Scientist: How does a binder hold a surface that is greasy and charged at once? The target here is an integrase from Gammaproteobacteria, and the site is mostly helix, with hydrophobic side chains sitting among acids and bases. The binder is a nanobody, numbered sequentially along its chain.

Target sequence: MKPLLLEIHRITNGYARKGGKDNRAQQQRRMLAFGEFCIAQGAHSLGQVGGKHVIRYYRSEPMAELSDRTREAHYYALKQLWKLAEKQGCPPKPFTAERRQLPKQNR
Starting nanobody: QVQLVESGGGSVQAGGSLRLSCAASGSITSKLFLGWYRQAPGKQRELVAAILFVVFTTYADFVKGRFTISRDNAKNTVYLQMNSLKPEDTAVYYCKAANFSSNDNGGDYSYWGQGTQVTVSS

Predicted starting complex, target first:
């Protein structure tokens, strides 16, 4: 497991275990999905993760495939991640209410 | 470059099962999107199921729990297990893989397979 994912897992395990099983475990999966995205952006630790990563995450093609409700749930997961990682403020809310249209498929 | 090859399609009676496979020529471990789409004659291609960011799965509403997407990183393959098939599931099924480029200058990349026919008869 890559170092960033290990770090996320370490700080979020207590959160994932204390709430309703499905809800908090699902939120942890969304935090880990964001972590995978950040790794693809070159981040190796939560200290290297910032608001630019959140903006790019919501602009990415994978996020465009999600329902509006799921995209909103990802944002709430990121808010919780910011809190657990002791980051200042909240993650930016770039396009949480606006869904990016999928590009037309290649032929 | 990544090449995707679907297999496992065919004809089946309603209520039956099929397992589609999508073999990739490159590693799928780093792909941020792995998905299955389908296209029936005269209709637009539509998402069936996807794995996003390795760990998050999502399904179209019409799946209603009948299909399961999965991956096997060792075999470099994505699967779609289709159970309780209905005639309206008849379509060509396509595999899609996409990367997210770095934040500097690469665009998003997507790759499609050639498709595999699924036919469900009454």
């Amino acid at each position: 497991m890559k170092p960033l994912l290990l770090e996320i897992h370490r700080i979020t395990n207590g959160y994932a275990r204390k709430g309703g099983k499905d809800n908090r475990a699902q939120q942890q999966r969304r935090m880990l999905a964001f972590g995978e995205f950040c790794i693809a952006q070159g981040a190796h630790s939560l200290g290297q993760v910032g608001g630019k990563h959140v903006i790019r995450y919501y602009r990415s093609e994978p996020m465009a495939e999600l329902s509006d409700r799921t995209r909103e749930a990802h944002y709430y997961a990121l808010k919780q991640l910011w809190k657990l990682a002791e980051k200042q403020g909240c993650p930016p809310k770039p396009f949480t209410a606006e869904r990016r249209q999928l590009p037309k498929q290649n032929r | 470059q990544v090449q995707l090859v679907e297999s496992g399609g065919g004809s089946v009676q309603a209520g039956g099962s099929l397992r589609l496979s999508c073999a990739a020529s490159g590693s799928i471990t780093s792909k941020l999107f792995l998905g299955w789409y389908r296209q029936a004659p005269g209709k637009q291609r539509e998402l069936v199921a996807a794995i996003l960011f390795v760990v998050f799965t999502t399904y179209a509403d019409f799946v209603k729990g009948r299909f399961t997407i999965s991956r096997d990183n060792a075999k470099n393959t994505v699967y779609l297990q289709m159970n309780s098939l209905k005639p309206e599931d008849t379509a060509v099924y396509y595999c899609k893989a996409a990367n997210f480029s770095s934040n500097d200058n690469g665009g998003d990349y997507s790759y499609w397979g050639q498709g595999t026919q699924v036919t469900v008869s009454s």

Colleague: In the starting model, the binder's CDR2 does most of the greasy work. Its Phe53 packs on the target's Ala33, Phe37 and Tyr57, Val55 on Leu32 and Ala33, and Leu52 on Pro62 and Leu66. Charge enters through CDR3, where the binder's Lys96 forms a salt bridge with the target's Glu61. Structures and rankings alike are computed, from a model's score for the interface; nothing here is measured, and real binding is unknown.

Scientist: The first mutant has Val54His in CDR2, with Asn103Gly and Gly106Leu in CDR3. How does it compare with the start?

Colleague: It is superior by the score and becomes the baseline. Val54 only packs on the target's Glu36; His54 packs there and adds a hydrogen bond. That polar partner for an acid may help. Asn103 merely grazes Gln41, Gly103 has no steady contact, and position 106 has none before or after. The three changes come together, so none earns sole credit.

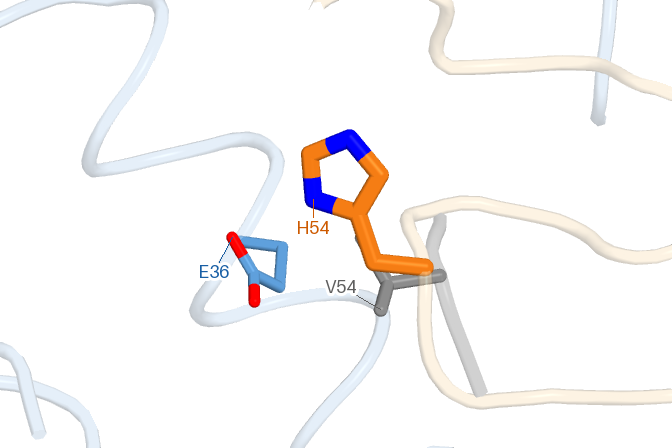
Close-up of Val54His beside the target's Glu36, with the old side chain in gray, the new one in orange and the target in blue. Dashes in these pictures mark polar contacts in a single prediction; the description keeps to bonds found in a majority of the models.

Scientist: Next, Thr58Tyr in CDR2 with Ser102Ile in CDR3?

Colleague: This mutant is expected to reduce affinity, so the baseline stays. Thr58 packs on the target's Leu66, while Ser102 touches nothing steadily. The model cannot place either new side chain reliably. Tyr is much bulkier than Thr and may crowd the spot near Leu66, but the pair leaves the blame unassigned.

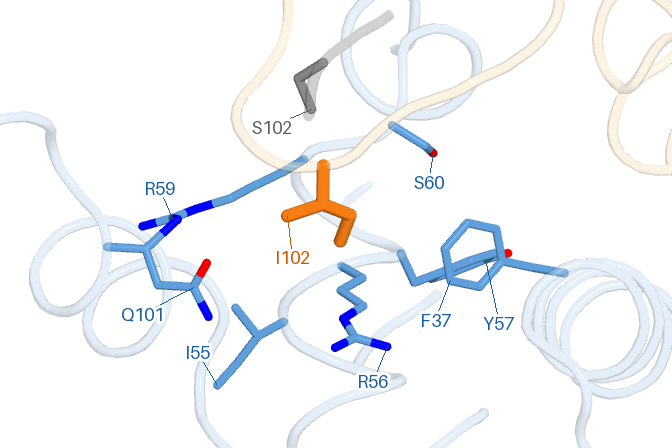
Close-up of Ser102Ile, laid onto the earlier design's pose, near the target's Phe37, Arg56, Tyr57, Arg59 and Ser60.

Scientist: What about His54Tyr in CDR2, plus Ser102Gln and Ser110Arg in CDR3?

Colleague: Inferior by the score, and the baseline is unchanged. His54 has its packing and hydrogen bond with the target's Glu36 to lose, and Tyr54 has no dependable position to show it keeps them. Ser102 makes no steady contact, and Ser110 just brushes Glu61. An Arg near that acid looks sensible on charge alone, so the contacts don't fully explain the result.

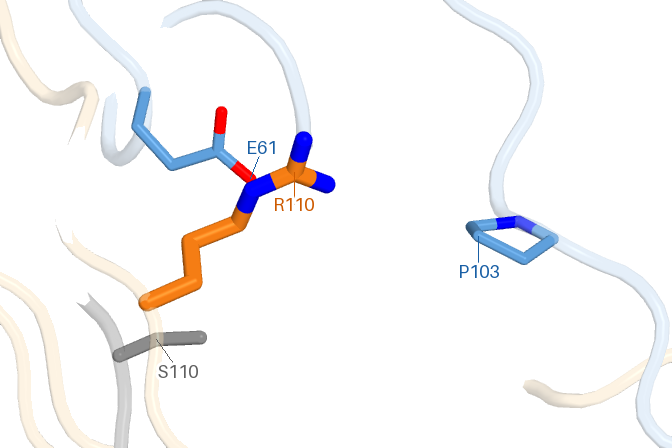
Close-up of Ser110Arg with the target's Glu61 and Pro103.

Scientist: Then Leu52Val in CDR2, with Lys96Asn and Phe100His in CDR3?

Colleague: Far inferior by the score; the baseline holds. Leu52 packs on the target's Pro62 and Leu66, Lys96 forms the salt bridge with Glu61, and Phe100 lightly touches Ala40, Gln41, Ser60 and Glu61. None of the replacements is placed with confidence. Asn carries no charge, so losing the ion pair is a likely part of the cost, though all three changes could contribute.

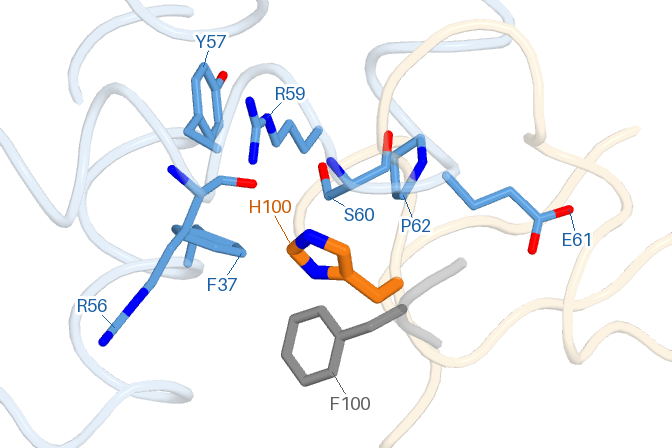
Close-up of Phe100His, laid onto the earlier design's pose, near the target's Phe37, Arg56, Tyr57, Ser60 and Pro62.

Scientist: Leu52Asp and Phe53Ser in CDR2, with Asn105Gly in CDR3?

Colleague: That mutant is expected to reduce affinity greatly, and the baseline remains. Besides Leu52's packing, Phe53 sits on the target's Ala33, Phe37, Tyr57, Pro62 and Met63. Asn105 has no steady contact. The new residues have no reliable pose, but a charged Asp and a small, polar Ser are probably poor substitutes on so greasy a surface.

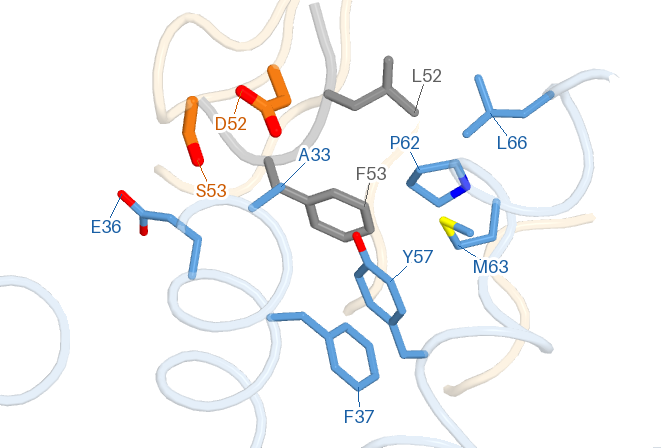
Close-up of Phe53Ser and Leu52Asp, laid onto the earlier design's pose, with the target's Ala33, Phe37, Tyr57, Pro62, Met63 and Leu66.

Scientist: Leu32Phe in CDR1 and Ala98Arg in CDR3?

Colleague: Inferior by the score, so neither change is carried forward. Leu32 makes only light contact with the target's Phe37, Ala40 and Pro62, and Ala98 only grazes Glu61. Phe32 and Arg98 are both placed too uncertainly to interpret. Arg has the right charge for Glu61, so these contacts leave the loss unexplained.

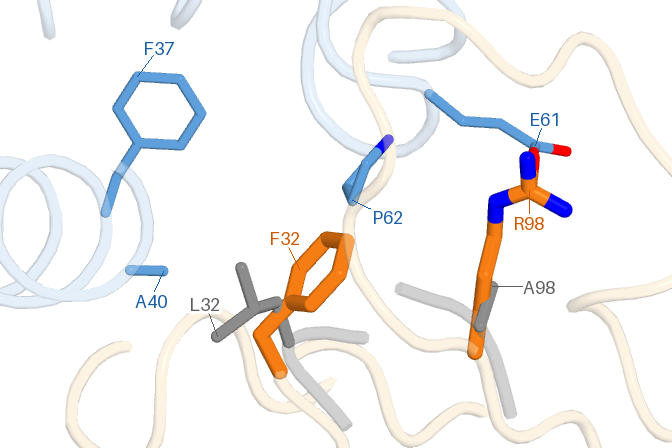
Close-up of Leu32Phe and Ala98Arg with the target's Phe37, Ala40, Glu61 and Pro62.

Scientist: Ser101Asn with Ser102Asp, both in CDR3?

Colleague: This one is also expected to reduce affinity, and the baseline stands. Neither Ser has a steady target contact in the baseline, and neither replacement has a trustworthy pose. The contacts give no reason for the drop.

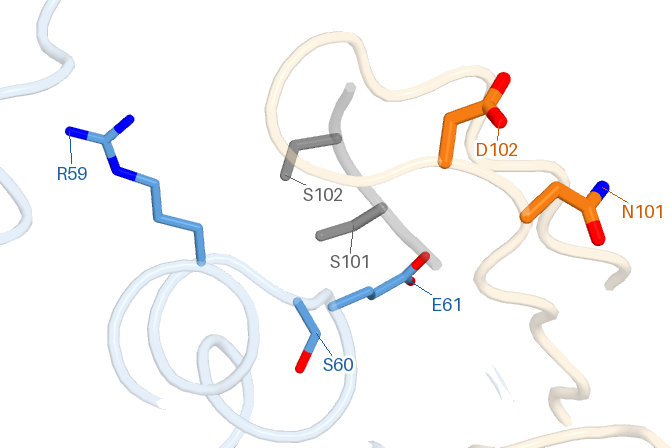
Close-up of Ser101Asn and Ser102Asp, laid onto the earlier design's pose, near the target's Arg59, Ser60 and Glu61.

Scientist: Now four changes: Phe33Met in CDR1, Phe53Asn and Val55Gln in CDR2, and Ser101Lys in CDR3?

Colleague: By the score, the mutant is inferior by a wide margin, and the baseline is kept. Phe33 packs on the target's Pro62 and Glu65, Phe53 on its broad greasy patch, and Val55 on Leu32 and Ala33; Ser101 has no steady contact. The new side chains can't be located confidently. Putting polar Asn and Gln against hydrophobic residues is a plausible cause, though no single change is isolated.

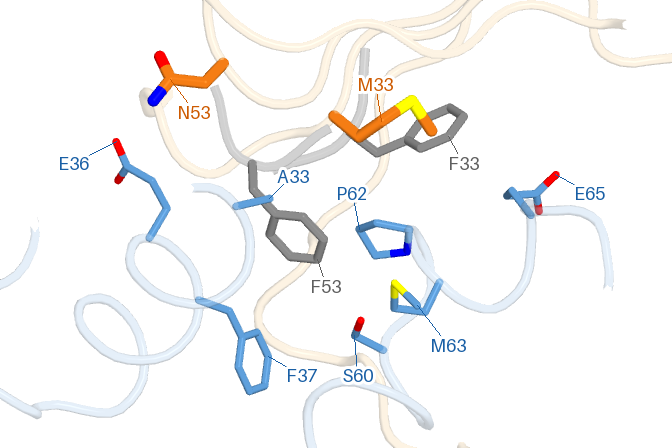
Close-up of Phe53Asn and Phe33Met, laid onto the earlier design's pose, with the target's Ala33, Phe37, Pro62, Met63 and Glu65.

Scientist: Val55Gly in CDR2 and Asn105His in CDR3?

Colleague: Inferior by the score; no update to the baseline. Val55 packs on the target's Leu32 and Ala33, whereas Asn105 has no steady partner. Both replacements are modelled without confidence. Gly has no side chain to fill Val's place, which may account for the loss, but His105 came along too.

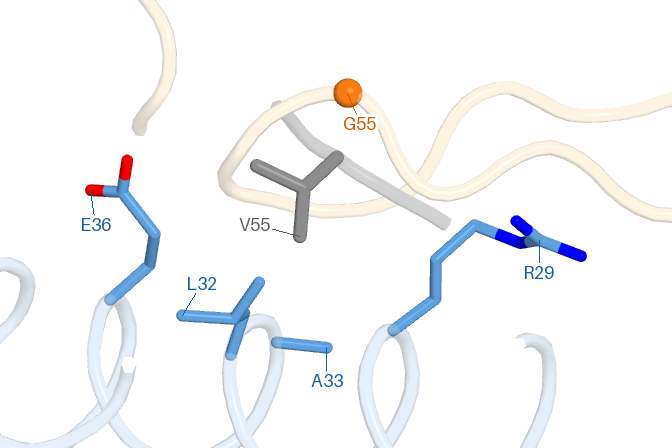
Close-up of Val55Gly, laid onto the earlier design's pose, near the target's Arg29, Leu32, Ala33 and Glu36.

Scientist: Suppose the aromatics go in: Phe53Tyr and Val55Tyr in CDR2, Ser101Asp and Ser110Trp in CDR3?

Colleague: The mutant is expected to reduce affinity, leaving the baseline as it was. Phe53 and Val55 already pack on the target's greasy residues, Ser101 has no steady contact, and Ser110 only skims Glu61. No new side chain has a clear pose. Tyr is far larger than Val and may not fit against Leu32 and Ala33, but four changes together can't settle that.

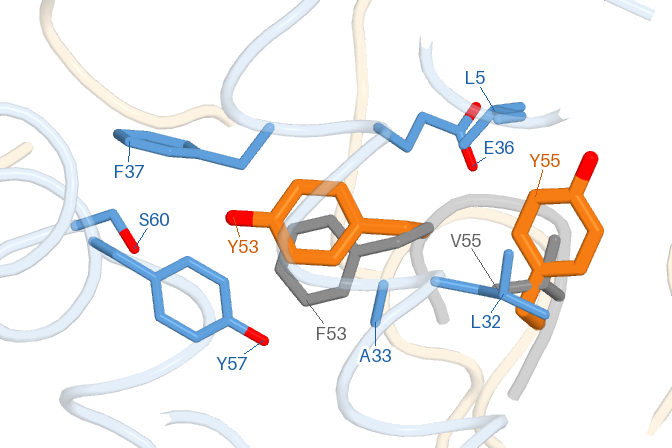
Close-up of Phe53Tyr and Val55Tyr with the target's Leu5, Leu32, Ala33, Phe37 and Tyr57.

Scientist: Phe56Asp and Thr58Gln, both in CDR2?

Colleague: Inferior by the score, and the baseline keeps its Phe and Thr. Phe56 packs on the target's Gln26, Arg30, Thr70 and His74; Thr58 packs on Leu66. The model offers no firm placement for Asp56 or Gln58. Asp could attract Arg30, yet it is much smaller than Phe, and the lost packing may matter more.

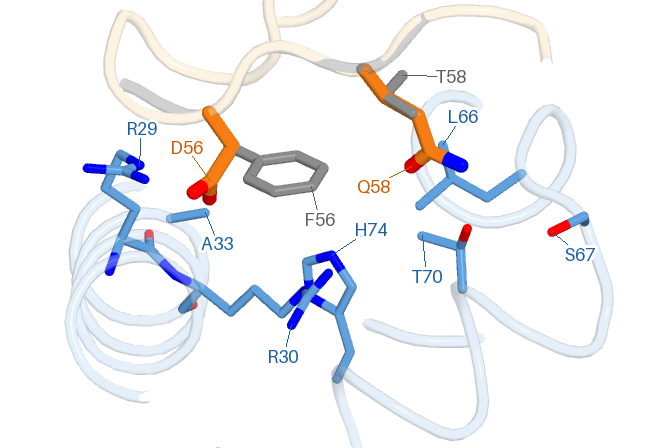
Close-up of Phe56Asp and Thr58Gln, laid onto the earlier design's pose, with the target's Arg30, Leu66, Thr70 and His74.

Scientist: Leu32Asp in CDR1, with Ala98Ile, Asp108Ala and Ser110Arg in CDR3?

Colleague: Far superior by the score, and it becomes the baseline. Ile98, Ala108 and Arg110 all pack on the target's Glu61, and Arg110 adds a salt bridge to it; their predecessors offer at most a light touch. Asp32 still grazes Pro62. The pose shifts: the backbone of the binder's Thr57 gains a hydrogen bond to Gln26, while His54 loses its hydrogen bond to Glu36 and Lys96 its salt bridge with Glu61. Arg110's charge suits Glu61, a likely benefit, but the four changes can't be separated.

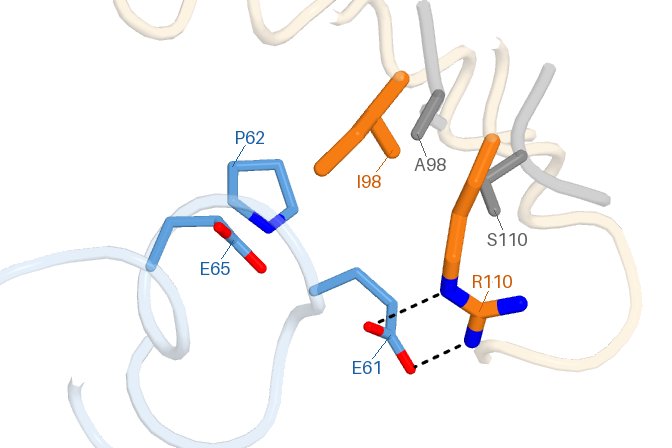
Close-up of Ser110Arg and Ala98Ile with the target's Glu61, Pro62 and Glu65.

Scientist: From there, Asp32Trp and Phe33Leu in CDR1, with Leu52Tyr and Phe56Ser in CDR2?

Colleague: Expected to reduce affinity greatly, so the baseline survives. The pose shifts again. Trp32 has no steady contact, Leu33 keeps Pro62 but not Glu65, and Tyr52 trades Pro62 and Leu66 for Glu36 and Phe37. Phe56 gives up Gln26, Arg29, Arg30, Thr70 and His74; Ser56 instead packs on Ala33 and Glu36 and hydrogen-bonds to Glu36. Elsewhere, the binder's Phe53 loses Ala33, Phe37 and Tyr57, while Leu47 reaches Leu66 and His54 reaches Lys2 and Leu5. The new polar contacts probably don't repay the lost hydrophobic packing.

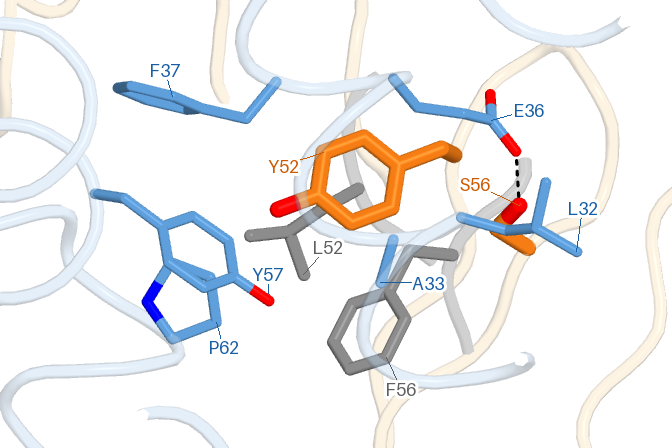
Close-up of Phe56Ser and Leu52Tyr, with the old binder laid onto the new pose, near the target's Ala33, Glu36, Phe37 and Pro62.

Scientist: Asp32His in CDR1 and Phe100Met in CDR3?

Colleague: Superior by the score, and the new baseline. Phe100 packs on the target's Phe37 and Ser60; Met100 keeps both and adds Pro62. His32 still only grazes Pro62, as Asp32 does, while the binder's Leu106 now packs on Arg56. Met's hydrophobic character suits Phe37 and Pro62, which may help, though His32 arrives with it.

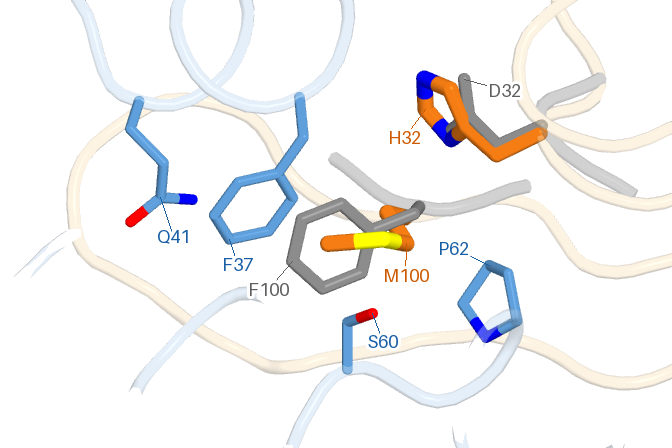
Close-up of Phe100Met and Asp32His with the target's Phe37, Gln41, Ser60 and Pro62.

Scientist: Ser102Ile and Asp104Ser in CDR3?

Colleague: Level with the baseline by the score, so the baseline stays. Residue 102 lightly touches the target's Ala40 either way. Asp104 brushes Gln41 and Arg56, and Ser104 loses even that. Such weak contacts probably have little to give or lose.

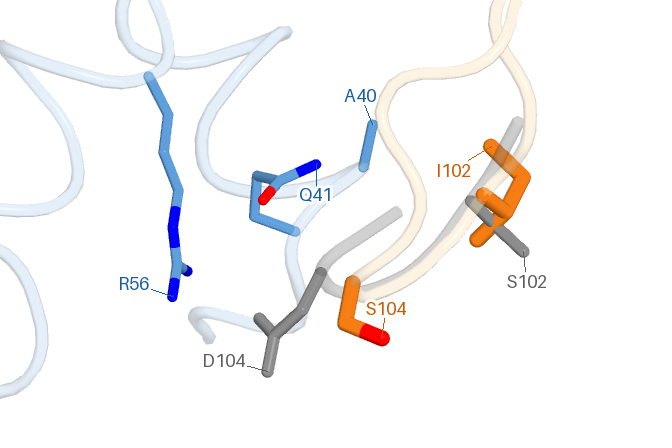
Close-up of Asp104Ser and Ser102Ile with the target's Ala40, Gln41 and Arg56.

Scientist: And Ser101Ile, Ser102Ile and Gly107Glu, again in CDR3?

Colleague: No real difference in expected affinity, and the baseline is retained. Residue 101 has no steady contact before or after, and residue 102 still just touches Ala40. Gly107 grazes the target's Gln105, while Glu107 grazes Arg100 instead. Opposite charges could favor that last pairing, but the contact is slight.

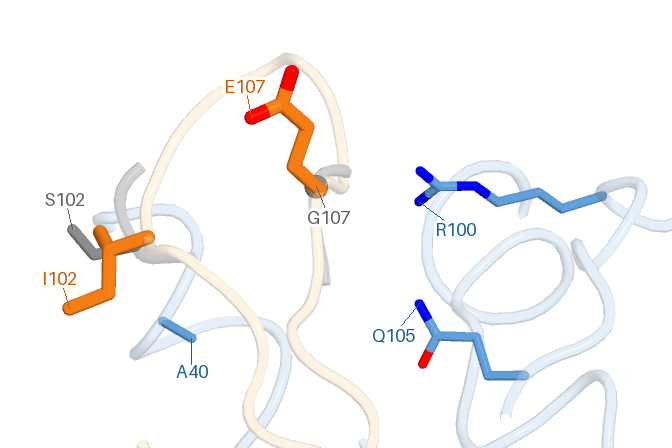
Close-up of Ser102Ile and Gly107Glu with the target's Ala40, Arg100 and Gln105.

Scientist: Which design stands as the best overall, and what has changed since the start?

Colleague: The baseline set by Asp32His and Phe100Met. It is far superior to the start by the score, with moderate confidence in its modelled interface. It carries Leu32His, Val54His, Ala98Ile, Phe100Met, Asn103Gly, Gly106Leu, Asp108Ala and Ser110Arg.

Best design: QVQLVESGGGSVQAGGSLRLSCAASGSITSKHFLGWYRQAPGKQRELVAAILFHVFTTYADFVKGRFTISRDNAKNTVYLQMNSLKPEDTAVYYCKAINMSSGDNLGAYRYWGQGTQVTVSS

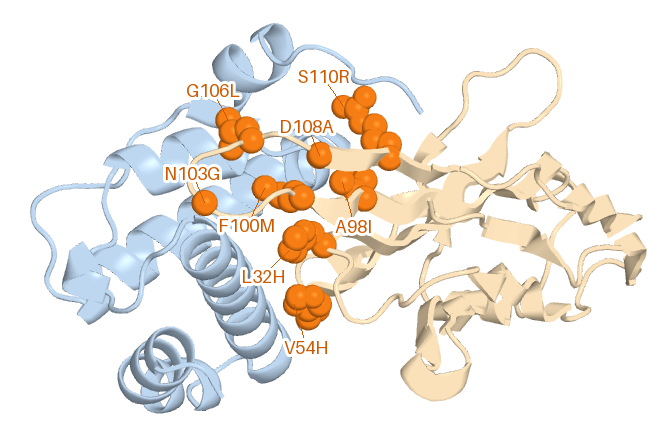
The whole final complex, with the target in pale blue, the binder in pale orange and the side chains that differ from the start as orange spheres.

Scientist: So what does this target want from a binder?

Colleague: The predictions favor a hydrophobic core with charge at its edge. Binder positions 33, 52, 53 and 55 keep Phe, Leu, Phe and Val against the target's Leu32, Ala33, Phe37, Tyr57, Pro62 and Leu66. Every replacement tried there sits in a losing mutant, whether polar, smaller or bulkier. Phe56 belongs with them, covering Gln26, Arg29, Arg30, Thr70 and His74; Asp and Ser both fare worse.

Scientist: And the charged edge?

Colleague: Basic side chains suit the target's acids. In the best model, Lys96 pairs with Glu65 and Arg110 with Glu61, beside Ile98 and Ala108. Arg110 also appears in a losing mutant, so its value may depend on its neighbors. His54 packs on Glu36, and Met100 is favored over Phe, though each arrived with other changes.

Scientist: What should be avoided?

Colleague: Acids or small polar residues in the hydrophobic core, and loss of Lys96's charge. Positions 101, 102, 104 and 107 offer little in the best design's setting. Since every mutant combines changes, these are leanings to test one at a time, not rules.